Scientist: The target is a DUF3077 domain-containing protein from an unclassified Pseudomonas.

Target sequence: MEGDDNVGEAKAVTAGELVIILGQYHSAIARLGSGIISLSGALKHSEDVDVKQAADEAWVKLNEFIDCMEGVADGLNALTQKKEA

Starting minibinder: MSEEEKKKLEEELIREFIRKAFEASDREVLKLSRKAAKSGNSVEDVLEFFKKLIEQLMKLFKTIMKKVEELQ

The two are predicted to dock like this:
């Protein structure tokens, strides 16, 4: 408790609180992504060329998102396995 | 079955598949959250949990996207 000069109450974040927040963040992303996949998947059948193109571009972005997440997972794995060594 | 009826059925099947996949993902995330909260007291435990969440998210998206592509 030394060196706490904040005007208000300083609050340390616990691991349990981080787990809950990360779980909520995951849930939000999962809901958003599922909605976008459902919508763009349905619109890929459109006879309107502009609509179909927009859906195809969204699908490309979904694949890019997955590639980014793969990089995040690799980074997290490297961090946790380095500590385990 | 008419072509219109086939398309409607496929759309219903995809929506139902996505719903079930999402529910299964939610159940797995809940299990992971309970384990991490029960035993995790370190930054390393939080990072491992986060890694597993990212893996679950990728699995969910790849699974439903693959299904959508197969039924179209």

Colleague: All structures and binding effects here are computed, and none of these binders has been made or measured.

Scientist: What does F61K do? The binder's F61 rests against the target's I29, A30, G33, I37, F65 and I66.

Colleague: It brings a large predicted loss, and the starting design remains the incumbent. The variant has no reliable placement on the target. Lysine probably fails to fill this hydrophobic patch, and burying its charge would be costly.

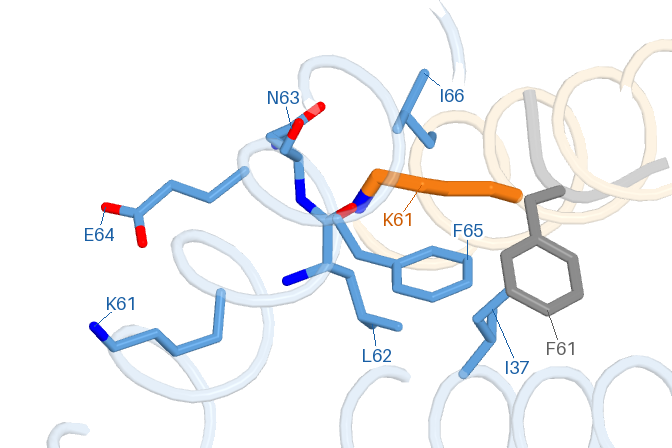
F61K is overlaid on the earlier pose near target I37, L62, F65 and I66, with the old side chain gray, the new one orange and target residues blue. Each close-up shows one of several predicted models, with close polar atoms joined by dashes; the discussion ignores those that don't recur across predictions.

Scientist: And M65I with E69A? Binder M65 touches target I37, W59 and L62, while binder E69 lies against W59 and hydrogen-bonds to it.

Colleague: The pair is far inferior by the score and is dropped. Its binding geometry is uncertain. Branched isoleucine may lack methionine's flexible reach, and alanine cannot make that hydrogen bond, but either change could be responsible.

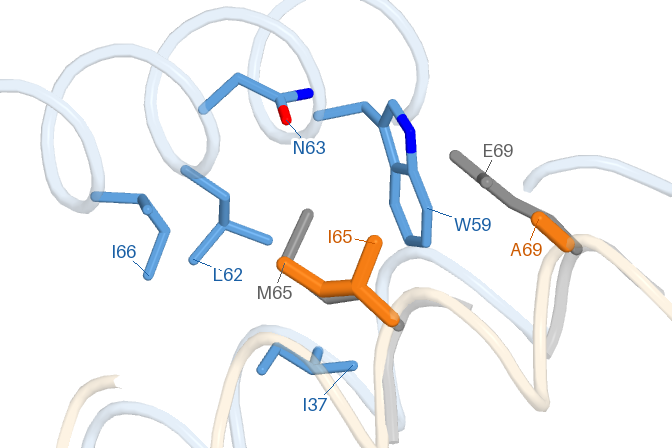
M65I and E69A are shown with target I37, W59 and L62.

Scientist: E55R reverses a charge at a binder position with no lasting target contact. Does it matter?

Colleague: It is predicted to be harmless, with no benefit, so the incumbent stays. Arginine finds no steady partner either. Elsewhere, a salt bridge appears between binder E44 and target K83, to no evident advantage.

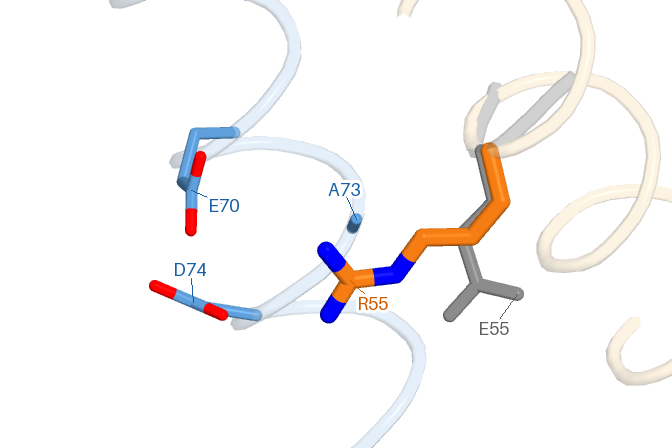
E55R is shown with target E70, A73 and D74.

Scientist: What about F49L with L57Y? F49 covers the target's V19 and L22, and L57 sits among its H26, I29, A30 and F65.

Colleague: That variant underperforms badly in silico and is discarded. No dependable complex emerges. Tyrosine may crowd the space leucine fills, or the smaller residue at 49 may weaken packing.

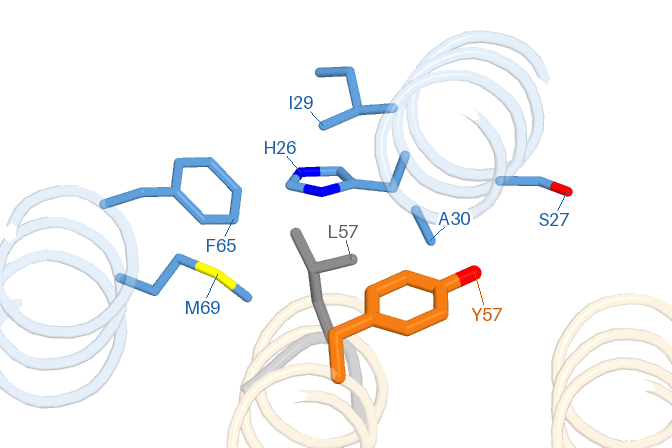
L57Y is shown with target H26, I29, A30 and F65.

Scientist: Take Q72R. The binder's terminal glutamine leans on target H45 and hydrogen-bonds to both H45 and the backbone of G41.

Colleague: The predictions rate it level with the incumbent, which stays. Arginine still leans on H45 but loses those hydrogen bonds, and the bridge from binder E44 to target K83 reappears. Bonds at a presumably mobile chain end may contribute little.

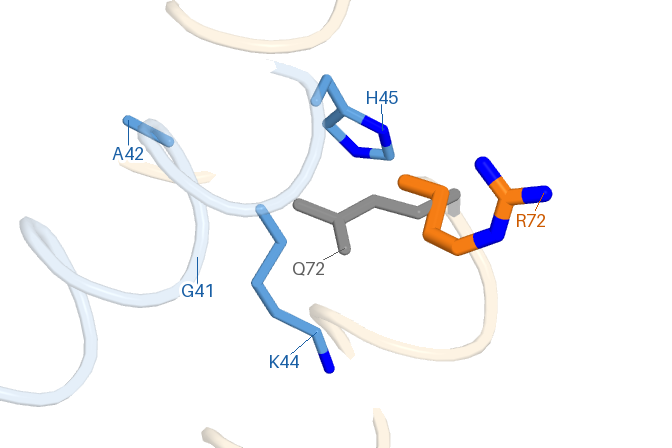
Q72R is shown with target G41, K44 and H45.

Scientist: How does F22L fare? That phenylalanine, on the binder's first helix, meets target A30 and R31.

Colleague: It gives a large predicted gain and becomes the incumbent. Leucine keeps those partners and adds target S34, while binder L60 takes over from F61 in touching A30. A smaller hydrophobic side chain plausibly lets the helices settle better around that small alanine.

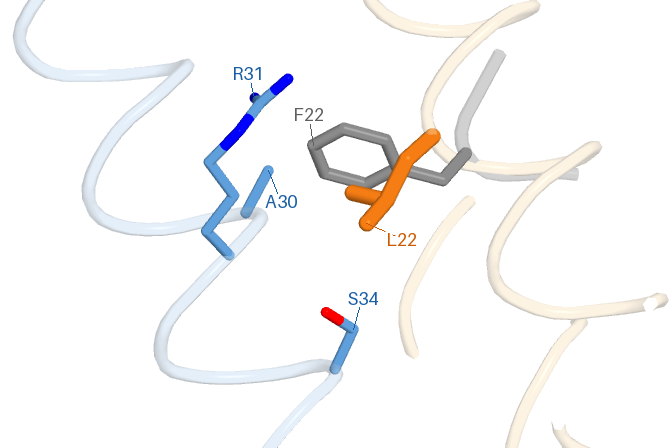
F22L is shown with target A30, R31 and S34.

Scientist: What of K7D with V46M? K7 only grazes target H45, and V46 contacts target A15 and L18.

Colleague: Together they are computed to be neutral, and neither is kept. Aspartate has no regular contact, while methionine also reaches target V19. This end of the interface seems to have room for a longer side chain without needing one.

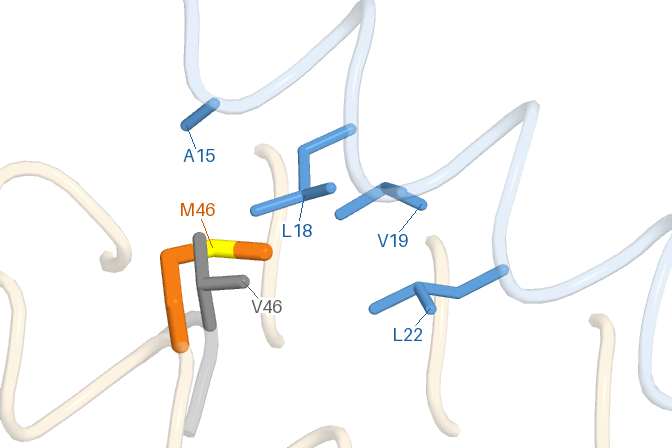
V46M is shown with target A15, L18 and V19.

Scientist: Consider F49V with L57E. In the incumbent, F49 touches target V19, and L57 touches H26, I29, A30 and F65.

Colleague: This is computed to be unfavorable, so it is set aside. Valine retains V19. Glutamate touches the target's H26, A30 and M69 but loses I29 and F65, and binder L22 loses target R31. A charge beside hydrophobic residues is a likely cost, though valine's smaller size may also matter.

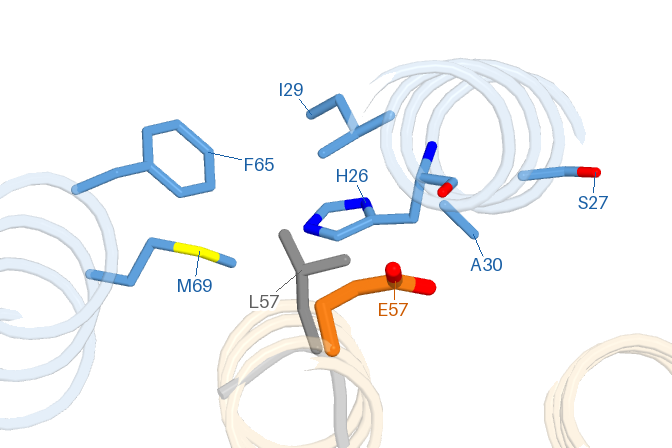
L57E is shown with target H26, I29, A30, F65 and M69.

Scientist: Q72N shortens the terminal residue that engages target H45 and the G41 backbone. What happens?

Colleague: By the score it is a tie, and glutamine stays. Asparagine preserves the packing and hydrogen bond with H45 but loses G41. As with arginine, that backbone bond appears dispensable.

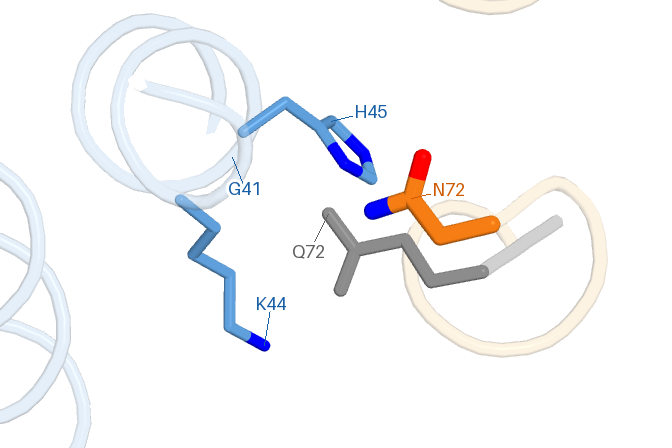
Q72N is shown with target G41, K44 and H45.

Scientist: And D26Q with I64Q? Binder D26 forms a salt bridge with target R31, and I64 rests on target I37.

Colleague: The pair outperforms the incumbent in silico, and both carry forward. Q26 gives up the bridge to lie against target S27 and hydrogen-bond to it. Q64 keeps I37 and adds packing and a hydrogen bond with target S34. Binder F61 also takes A30 back from L60. Glutamine may suit this serine-lined edge because it offers both reach and a polar tip, but the credit cannot be divided.

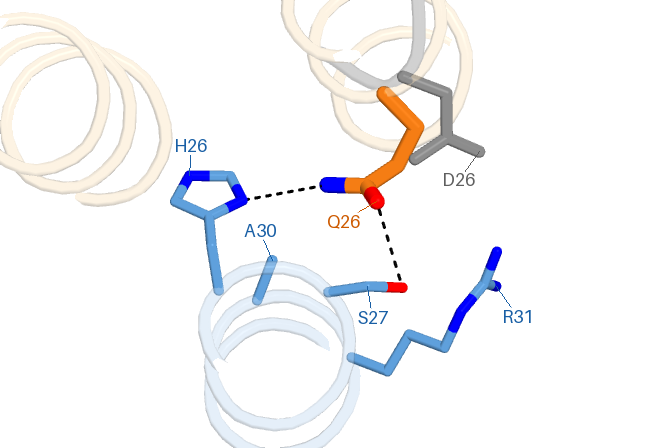
D26Q is shown with target H26, S27, A30 and R31.

Scientist: What does E11I do, where the binder's glutamate has no consistent target partner?

Colleague: It makes no appreciable predicted difference and is not adopted. Isoleucine just brushes target A42, probably burying too little surface to help.

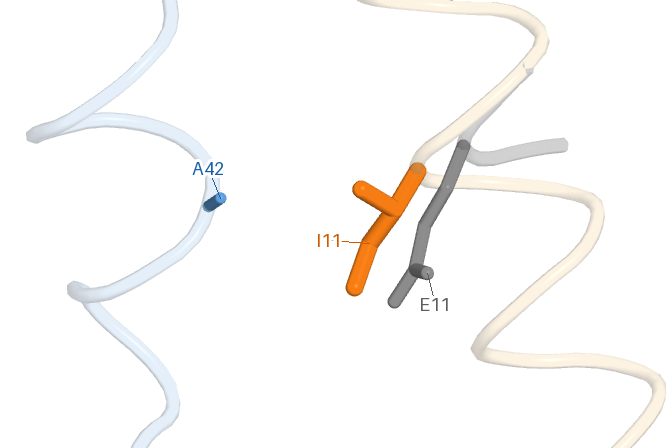
E11I is shown with target A42.

Scientist: How about L57V with M65F? L57 now contacts the target's H26, I29, A30, F65 and M69, and M65 contacts its I37, W59 and L62.

Colleague: They are predicted to be very harmful, and the incumbent stands. The binder's position becomes uncertain. Valine could leave a gap, while a rigid phenylalanine could fit poorly where methionine bends, and the pairing leaves both explanations open.

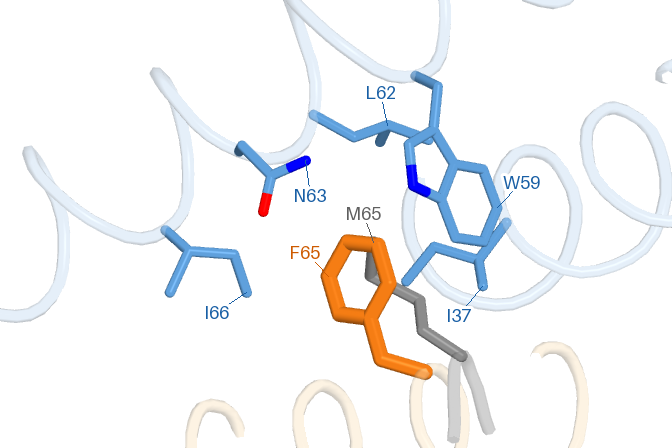
M65F is shown with target I37, W59 and L62.

Scientist: Take K51L with L57G. K51 lies along target L76 and N77 and hydrogen-bonds to N77, while L57 occupies the patch around target I29 and F65.

Colleague: The predicted loss is large, so neither stays. There is no trustworthy structure to inspect. Glycine removes a packing side chain and tends to destabilize helices, and leucine cannot replace lysine's hydrogen bond, so both could contribute.

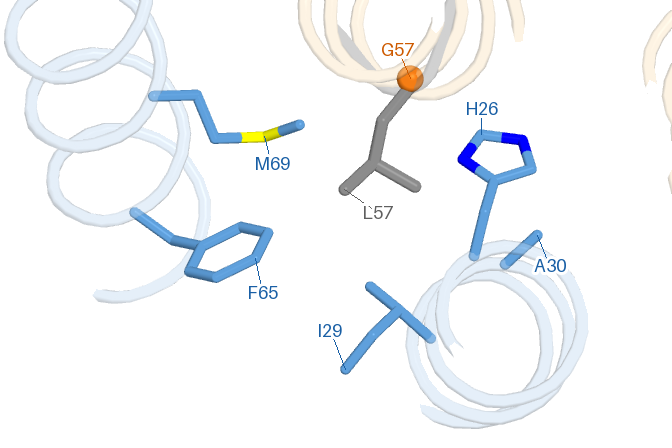
L57G is shown with target H26, I29, A30, F65 and M69.

Scientist: What about I18S with E69Y? I18 sits against target S34 and S38, and E69 packs against target W59 and hydrogen-bonds to it.

Colleague: This variant is far inferior by the score and is rejected. Serine hardly reaches S38, and tyrosine holds no steady contact. New packing of binder K7 on target H45, and of binder Q72 on target K44, evidently fails to compensate. Weakening two contact sites together may explain the size of the loss.

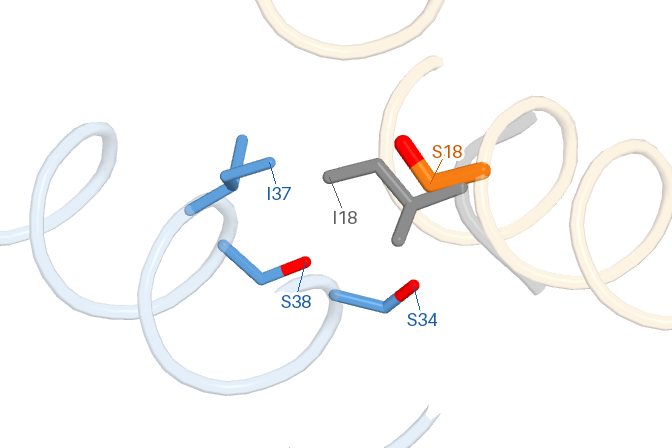
I18S is shown with target S34, I37 and S38.

Scientist: F49Y adds a hydroxyl to the binder's ring beside target V19. How does it compare?

Colleague: It performs about equally in silico, so phenylalanine stays. Tyrosine touches target V19 and L22 and hydrogen-bonds to the V19 backbone. That bond may merely repay the cost of taking the hydroxyl out of water.

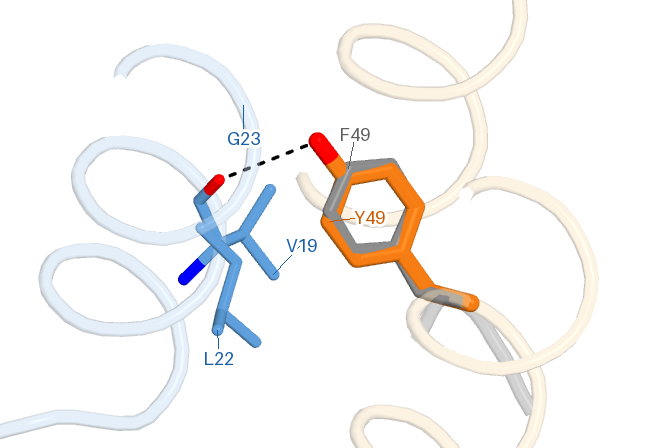
F49Y is shown with target V19, L22 and G23.

Scientist: And F49I with L57E, replacing the ring on target V19 and the leucine near target I29 and F65?

Colleague: It is computed to be strongly unfavorable and is dropped, with no convincing bound arrangement. Glutamate at 57 has now featured in both a plain and a large loss, but each time the ring at 49 was also removed. The contacts do not explain the difference in size.

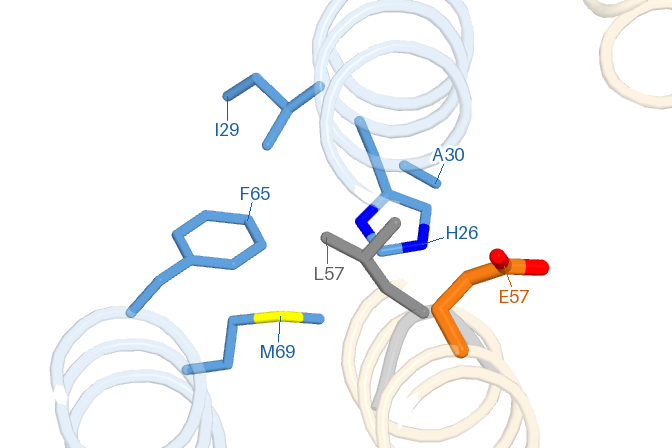
L57E is shown with target H26, I29, A30, F65 and M69.

Scientist: What does L47F do to a binder position that touches target T80?

Colleague: It is predicted to be harmless but no better, and leucine remains. The ring contacts target L79 instead, apparently an even trade at the rim of the site.

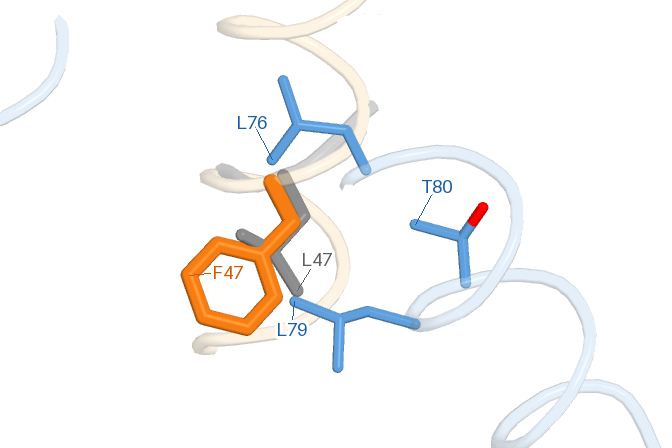
L47F is shown with target L76, L79 and T80.

Scientist: How do G40A and M58I fare? G40, in the binder's loop, skims target A15, and M58 lies over target M69 and E70.

Colleague: The pair is superior by the score and becomes the incumbent. Alanine packs against A15, and isoleucine keeps methionine's partners. The added methyl may fill a small gap, or the less flexible isoleucine may pay less to hold its position. Neither change is assessed alone.

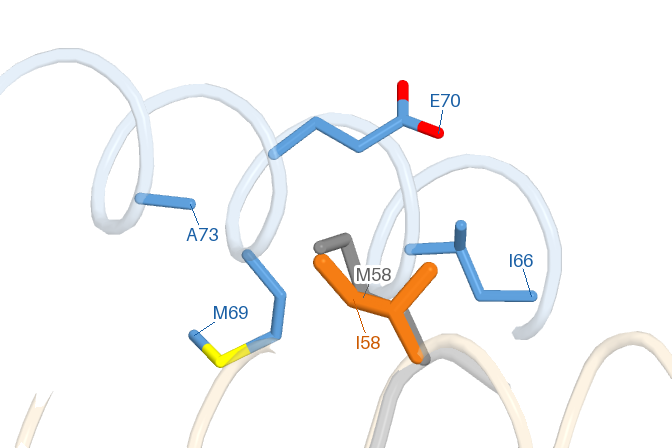
M58I is shown with target I66, M69, E70 and A73.

Scientist: What of F50L with E69D? F50 touches target L22 and L76, and E69 has its packing and hydrogen bond with target W59.

Colleague: This round shows neither predicted gain nor loss, so the incumbent holds. Leucine keeps both partners, suggesting that a ring is optional at 50. Aspartate leaves W59 for a salt bridge with target K44, which may offset the lost contact.

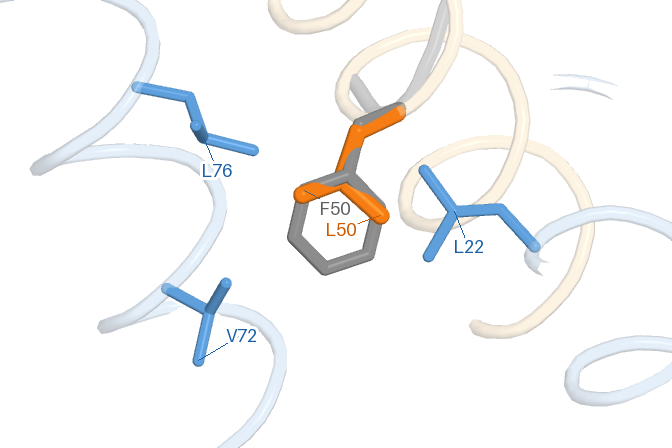
F50L is shown with target L22, V72 and L76.

Scientist: Which design is best overall?

Colleague: The one carrying F22L, D26Q, G40A, M58I and I64Q. It far outperforms the start in silico, and its interface is predicted with confidence.

Final sequence: MSEEEKKKLEEELIREFIRKALEASQREVLKLSRKAAKSANSVEDVLEFFKKLIEQLIKLFKTQMKKVEELQ

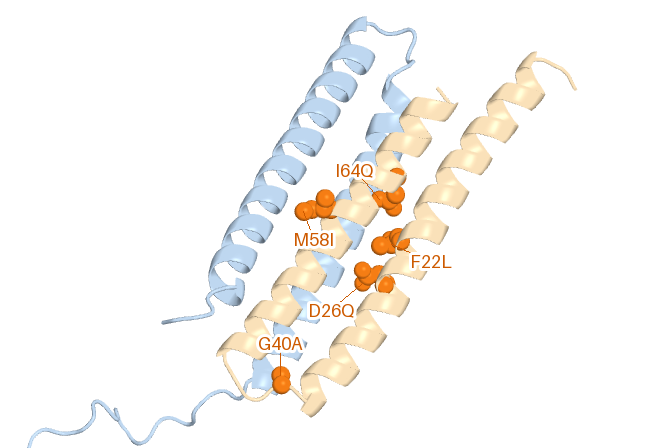
The final complex shows the target in pale blue and the binder in pale orange, with side chains that differ from the start as orange spheres.

Scientist: So what does this target want from a binder?

Colleague: The predictions favor a hydrophobic stripe along the binder's second helix. Keep F61 against target I37, F65 and I66, and avoid lysine there. Keep L57 by target I29 and F65, and M65 by target W59 and L62. Every replacement at those two positions accompanies a loss, though always alongside another change. The same caution applies to shrinking binder I18 or F49, or losing the acid at 69.

On the first helix, the predictions clearly favor leucine over phenylalanine at 22, facing target A30. They also favor glutamines at binder 26 and 64 as a pair, meeting target S27 and S34, and alanine at 40 together with isoleucine at 58.

Binder positions 46, 47 and 50 appear to accept other hydrophobic residues, 49 accepts tyrosine, and 11, 55 and 72 tolerate the changes tried. Extra contacts at these spots bring no computed benefit, so the predictions favor preserving the hydrophobic center, fitting side-chain size to the surface, and placing polar groups along its edge.